The starting design was a 70-residue, three-helix minibinder that lay with its second helix across the target, a Ca2+-binding EF-hand superfamily protein from Allocatelliglobosispora scoriae. Every structure described here was predicted, and every binding outcome was inferred from those structures rather than measured.

Target sequence: MTANGVDVISAVQRAKLDHRFSLLDVAGKGYLDRTDYAELARQIAGGAQLRFDDPRRQEIVDSLLGLWDILAVHADADGRLSREAWQASVQESVFEPDGFERVMEPVAASVIAGYDGDGDGELDRAEFEAVLMSIRVDAEGAAAAFARLDTRGSGKLSREQLMVALREFLVSDDPDSPGNMLLGSF

Starting design: SRSPFFLRFLFFFLMRKLKRSFRKRYKKASDAEREFLYNQFKGDAQYLYEAYQAALKGNEKAYREMLAFL

Co-folded model of the target and the binder:
């Protein structure tokens, strides 16, 4: 669905954003703030079991708080984004053609580096599933996503494959994309 | 600045909170998710302990990292 000069997100994109907001707003407050993104970074780094002095932990923290700083344009006086304001911020930043790569590539790079046990720039099945579980996708959804993405059966996903998949999960309006299965399963 | 007694109290408070959150999630989780959650909890607990030790030595960044567990 493409709208007149001001992009209107599709029902699929709206459902993905609603689901993502709920995963971020663990306490059900009805809003997000900077501490929710700090908590997200902590959850991701904890899943990779990164130690206090591992610079990859700081890279994850910096990338997630940097993402928050970009999204916080519509924050209220207390630094809070309602669900609707958060969705508008994501649409205005991440869904723009250059925005996804500019905004999300540092996040993806830091997370991949944190989970990449052998340093080859790829994630195996277990590493990929741990990333998704660190952001509260259940084990069944994580396994299904890997199976969909490992189209060559290699047992690994390259950084390039992961960036393409992340774009599909977050911004695609294709009702058949792998991200839609994750949203439908929650 | 912060006393060792305050930092010790904060550490034990945060560890209790971390354990409570872990148990709550673990109770609802599948077997596969439970293994992940336990590994994540171990990572978080080790990180928090290391941050606490650094904060005792005056590391201000480590103190702020402890506060991130609130």
């Amino acid at each position: 669905m493409t709208a007149n000069g001001v992009d209107v997100i599709s029902a699929v994109q709206r459902a993905k954003l609603d689901h993502r907001f709920s995963l971020l707003d663990v306490a059900g407050k009805g809003y997000l703030d900077r501490t929710d993104y700090a908590e997200l970074a902590r959850q991701i780094a904890g899943g990779a079991q990164l130690r206090f002095d591992d610079p990859r932990r700081q890279e994850i923290v910096d990338s997630l708080l940097g993402l928050w700083d970009i999204l916080a344009v519509h924050a209220d006086a207390d630094g809070r984004l309602s669900r609707e304001a958060w969705q508008a911020s994501v649409q205005e930043s991440v869904f723009e053609p250059d925005g996804f790569e500019r905004v999300m590539e540092p996040v993806a790079a830091s997370v991949i580096a944190g989970y990449d046990g052998d340093g080859d720039g790829e994630l195996d099945r277990a590493e990929f599933e741990a990333v998704l579980m660190s952001i509260r996708v259940d084990a069944e959804g994580a396994a299904a996503a890997f199976a969909r993405l490992d189209t060559r059966g290699s047992g690994k996903l390259s950084r390039e494959q992961l960036m393409v998949a992340l774009r599909e999960f977050l911004v695609s309006d294709d009702p058949d994309s792998p991200g839609n299965m994750l949203l439908g399963s929650f | 600045s912060r006393s060792p007694f305050f930092l010790r109290f904060l550490f034990f408070f945060l560890m209790r909170k971390l354990k409570r959150s872990f148990r709550k999630r673990y109770k609802k989780a599948s077997d596969a998710e439970r293994e992940f959650l336990y590994n994540q909890f171990k990572g978080d607990a080790q990180y928090l302990y290391e941050a606490y030790q650094a904060a005792l030595k005056g590391n201000e960044k480590a103190y702020r990292e402890m506060l991130a567990f609130l």

At one end of helix 2, binder F36 nestled among target G47, A130, M133 and S134, while binder E33 hydrogen-bonded to the backbone of target A139, close to the like-charged D138. In the middle, binder Q40 bonded to the backbone of target Q43, and binder D44 paired with target R42. Farther along, binder Q46, Y47, E50, A51 and A54 gathered around the target loop bearing R51 and F52. Helix 3 set A62 and E65 against target F52, and F69 against target R42. Helix 1 contributed only R25, beside target R136.

Once M15Q+R25K+D44N was made, the predicted interaction with the target stayed about as it was. Binder N44 traded the salt bridge with target R42 for a hydrogen bond to target R57, and binder K25 drew away from target R136. Position 15 made no lasting contact in either form. The starting design remained the parent sequence.

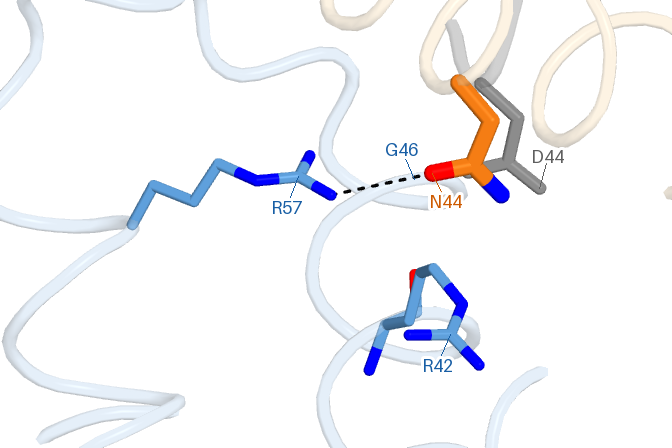
Binder D44N beside target R42, G46 and R57, with the old side chain gray, the new one orange and target residues blue. Each close-up shows one of several predicted models, with close polar atoms joined by dashes; the discussion ignores those that don't recur across predictions.

There was reason to expect that R25K+K61F made binding much weaker. Binder K25 kept a positive charge near target R136, and binder F61 replaced a hydrogen bond to target Q58 with packing against target F52. Binder Q46 also came away from target R51. These modest shifts did not readily explain so large a drop, and the mutant was set aside.

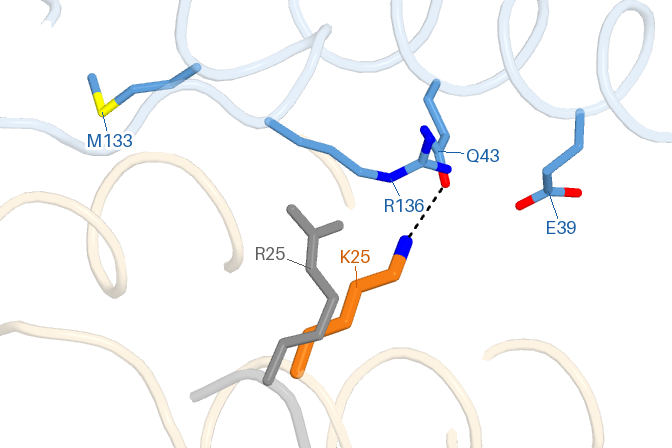
Binder R25K with target E39, Q43, M133 and R136.

N39R+F69Y had no appreciable effect on predicted binding. Binder R39 lay against target Q49 and formed a backbone hydrogen bond with it, where asparagine had only grazed the surface. Binder Y69 kept its ring on target R42 and added a hydrogen bond to target R57. Despite the added contacts, the parent sequence stood.

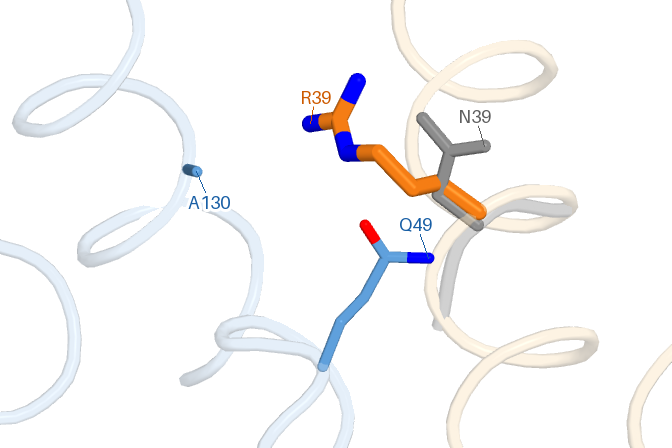
Binder N39R near target Q49 and A130.

With F36H+F69L introduced, the computed affinity fell sharply, and the binder could no longer be placed reliably. A smaller, more polar histidine may have suited the patch around target A130 and M133 poorly, and leucine offered no flat ring to target R42. Either mutation could have been responsible, and neither was kept.

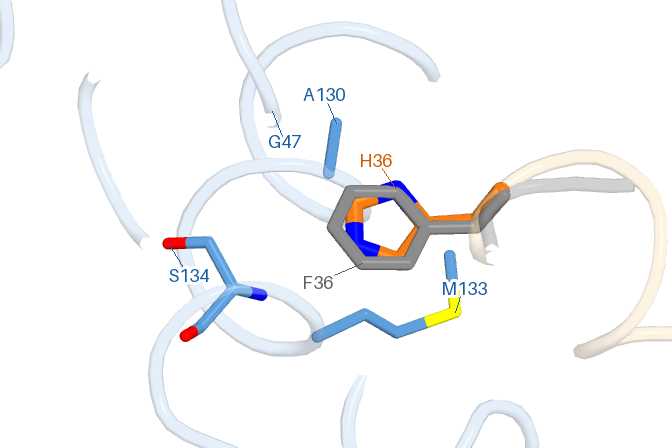
Binder F36H, overlaid on the parent's pose, among target G47, A130, M133 and S134.

Carrying S21K+N39R+D44N+K61F, the design was predicted to bind more strongly, and it became the parent sequence. Binder R39 engaged target Q49 and the backbone of G47, while binder N44 hydrogen-bonded to target R57 and the backbone of R42. Binder F61 rested on target F52 and Q58 as binder E65 left F52, and binder K21 merely brushed target E39. Three of these mutations had appeared in mutants that brought no gain, so the benefit probably depended on the combination.

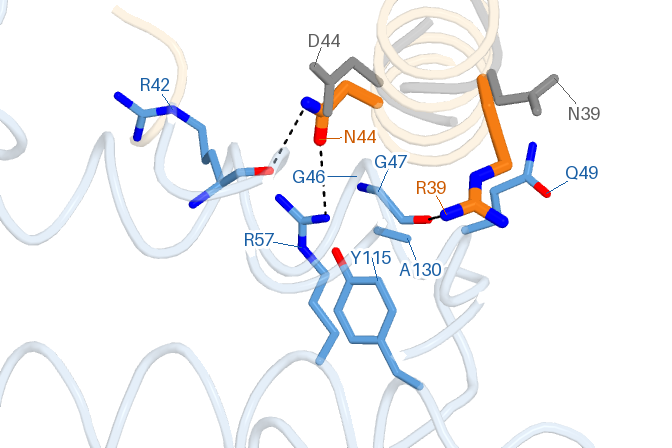
Binder N39R and D44N with target R42, G47, Q49 and R57.

The modelled interaction between the target and the K21S+E33S+N44Y+Y47W mutant suffered badly, leaving no dependable pose. In the parent, binder Y47 fitted among target R51, F52 and R57, with binder N44 one helical turn away. Enlarging both may have crowded that site, though shortening binder E33 could also have cost its hold on target A139. The mutant was dropped.

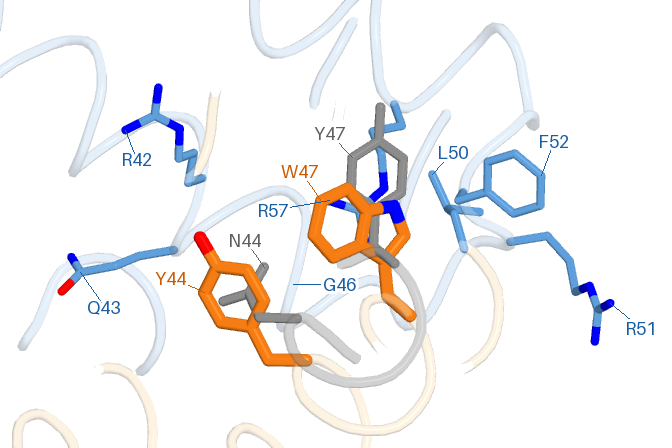
Binder Y47W and N44Y facing target R42, R51, F52 and R57.

Once R39N+N44D+Q46R+F61K was made, the predicted interaction was severely undermined, and the parent sequence stayed. The three reversions removed hydrogen bonds to target G47, Q49, R42 and R57, along with the binder F61 ring against target F52. Binder R46 also put a positive charge next to target R51. Repulsion there plausibly added to the loss.

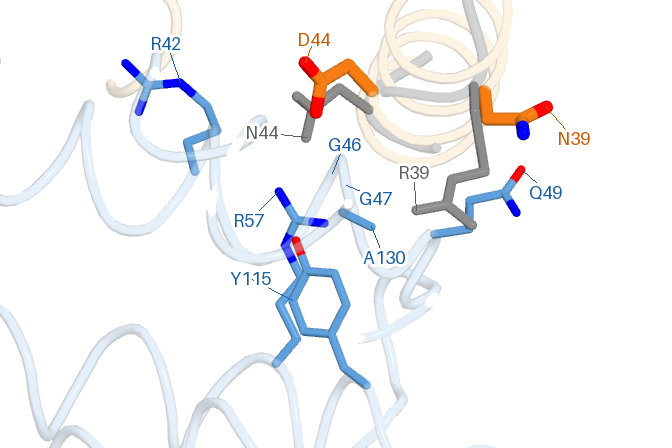
Binder R39N and N44D with target R42, G47, Q49 and R57.

E33H+F61Y was expected to make binding weaker, and was not retained. Binder H33 removed the negative charge near target D138, kept the backbone bond to target A139 and reached target M133. Binder Y61 stayed on target F52 and hydrogen-bonded to target Q58. These contacts looked reasonable and left the decline unexplained.

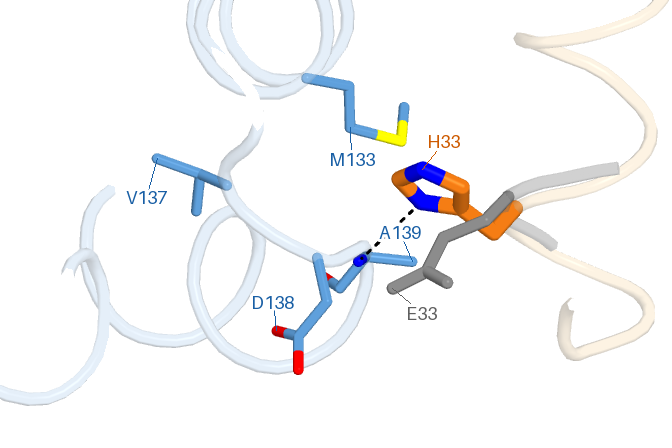
Binder E33H beside target M133, V137, D138 and A139.

Y47R+N59D greatly weakened predicted binding and left the binder's placement uncertain. Arginine at binder position 47 would have sat between target R51 and R57, so repulsion and loss of the ring were likely causes. The change at binder N59, a loop residue that had only skimmed target F52, could not be ruled out. Neither went forward.

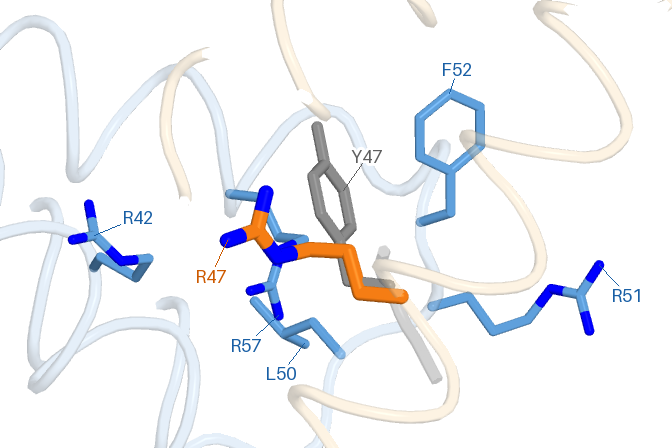
Binder Y47R among target R51, F52 and R57.

With R39Y+Y47R+F61Y+F69L introduced, the modelled affinity fell steeply, again without a trustworthy pose. Y47R was the obvious suspect, but the mutant also replaced the arginine that had bonded to target G47 and the ring that had covered target R42. The parent sequence was unchanged.

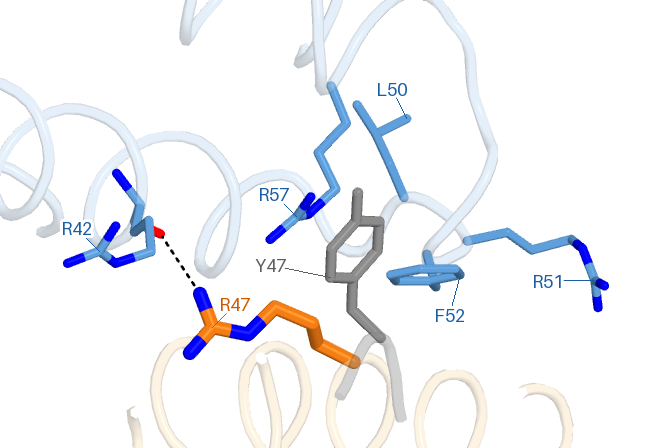
Binder Y47R with target R42, L50, R51, F52 and R57.

Carrying K42Q+A54K+F69Y, the binder was computed to bind more tightly, and it took over as the parent sequence. Binder Q42 hydrogen-bonded to target Q49, and binder K54 was long enough to lie against target F52 while forming a salt bridge with target D53. Binder Y69 remained on target R42. Elsewhere, binder Y47 gained a hydrogen bond to target R57, while the bonds from binder R39 and N44 to the backbone of target G47 and R42 lapsed. A better polar match to the target loop may have outweighed those losses.

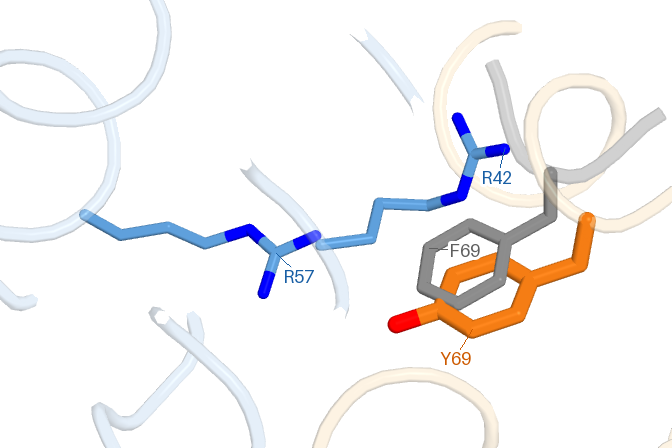
Binder F69Y next to target R42 and R57.

The predicted interaction between the target and the A32Y+E50Q+F61V+Y69W mutant suffered. Binder Q50 kept its packing and its backbone bond to target F52 but, being neutral, lost the salt bridge to target R51. The short binder V61 no longer reached target F52, while binder W69 still covered target R42. A new hydrogen bond from binder Y32 to target E129 apparently did not compensate, and the mutant was discarded.

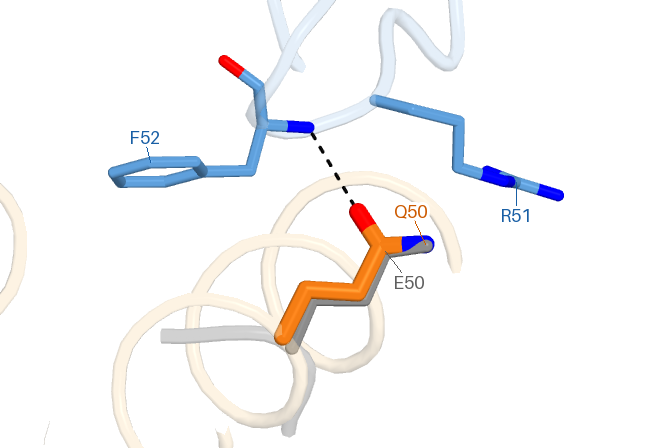
Binder E50Q against target R51 and F52.

Once R25I+Q42E+Y47W+Y69R was made, the computed interaction was heavily undermined. Binder W47 lost both the packing against target R51 and the hydrogen bond to target R57, and binder R69 brought a positive charge close to target R42 and R57. These seemed likelier causes than binder E42, which still bonded to target Q49, or binder I25, which removed a like charge near target R136. None was carried forward.

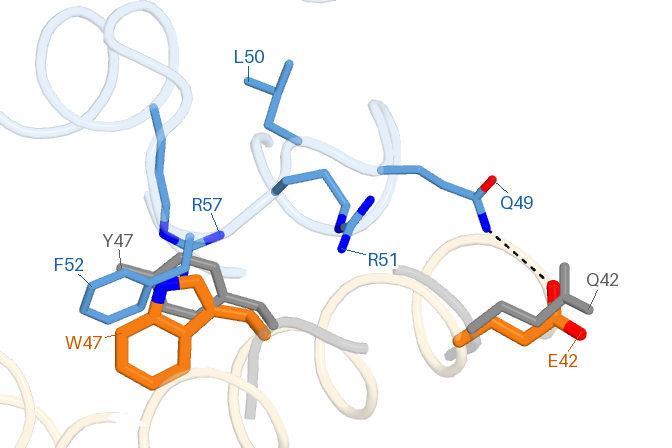
Binder Y47W and Q42E with target Q49, R51, F52 and R57.

There was reason to expect that Q40T+N44E+Q46D made binding weaker. Binder T40 touched target Q43 and G47 but lacked glutamine's hydrogen bond to the Q43 backbone. Neither new acid formed a salt bridge: binder E44 simply leaned on target R42, and binder D46 lost touch with target R51. Shorter reach at positions 40 and 46 may have mattered, and the parent sequence held.

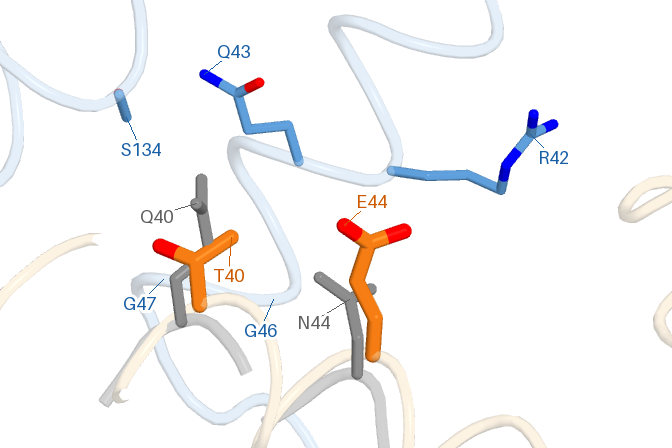
Binder Q40T and N44E near target R42, Q43, G46 and G47.

L14A+A68G improved predicted binding, and both mutations were kept. Binder position 14 had no persistent target contact before or after, and binder G68 made the same backbone hydrogen bond to target R42 as alanine had. The contacts did not explain the gain, although smaller side chains may have let the helices settle differently.

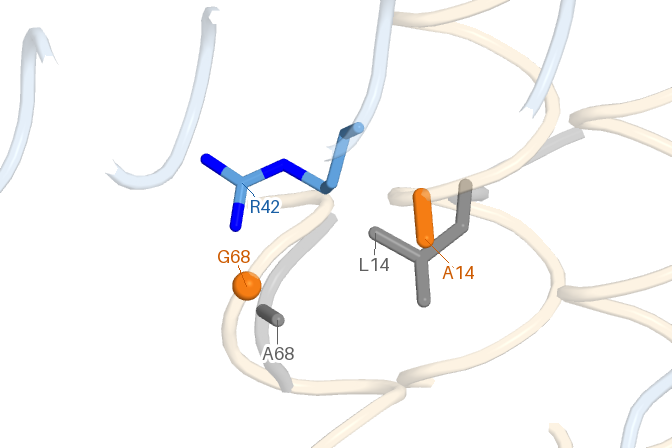
Binder A68G and L14A, shown with target R42.

That mutant was the best design overall, with a confidently modelled interface and far stronger predicted binding than the start. It carried L14A+S21K+N39R+K42Q+D44N+A54K+K61F+A68G+F69Y.

Final design: SRSPFFLRFLFFFAMRKLKRKFRKRYKKASDAEREFLYRQFQGNAQYLYEAYQKALKGNEFAYREMLGYL

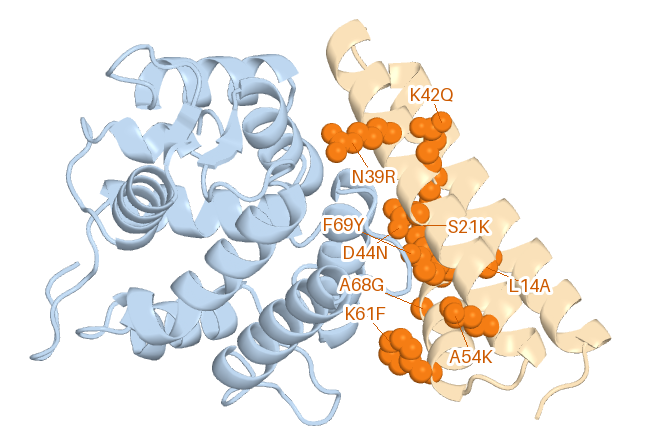
The final complex, with the target pale blue, the binder pale orange and side chains that differ from the start as orange spheres.

Taken together, the predictions favored a binder that surrounded target F52 and met the nearby arginines with aromatic rings or well-placed acids. On the binder, that meant tyrosine at 47, phenylalanine at 61 and phenylalanine or tyrosine at 69, with F36 filling the separate patch around target M133. Long polar side chains at binder 39 and 40 reached the target backbone, and small residues at 14 and 68 were favored as a pair. Binder K21, E50, K54 and E65 ended up paired with target E39, R51, D53 and R57, respectively.

Because every mutant combined several mutations, preferences at single positions remained inferences. The predictions went most clearly against mutants with arginine at binder 46, 47 or 69, beside the target's own arginines, and those with tryptophan at 47, histidine at 36 or leucine at 69. They also disfavored, less severely, mutants that neutralized binder E50 or shortened the side chains at 40, 46 or 61.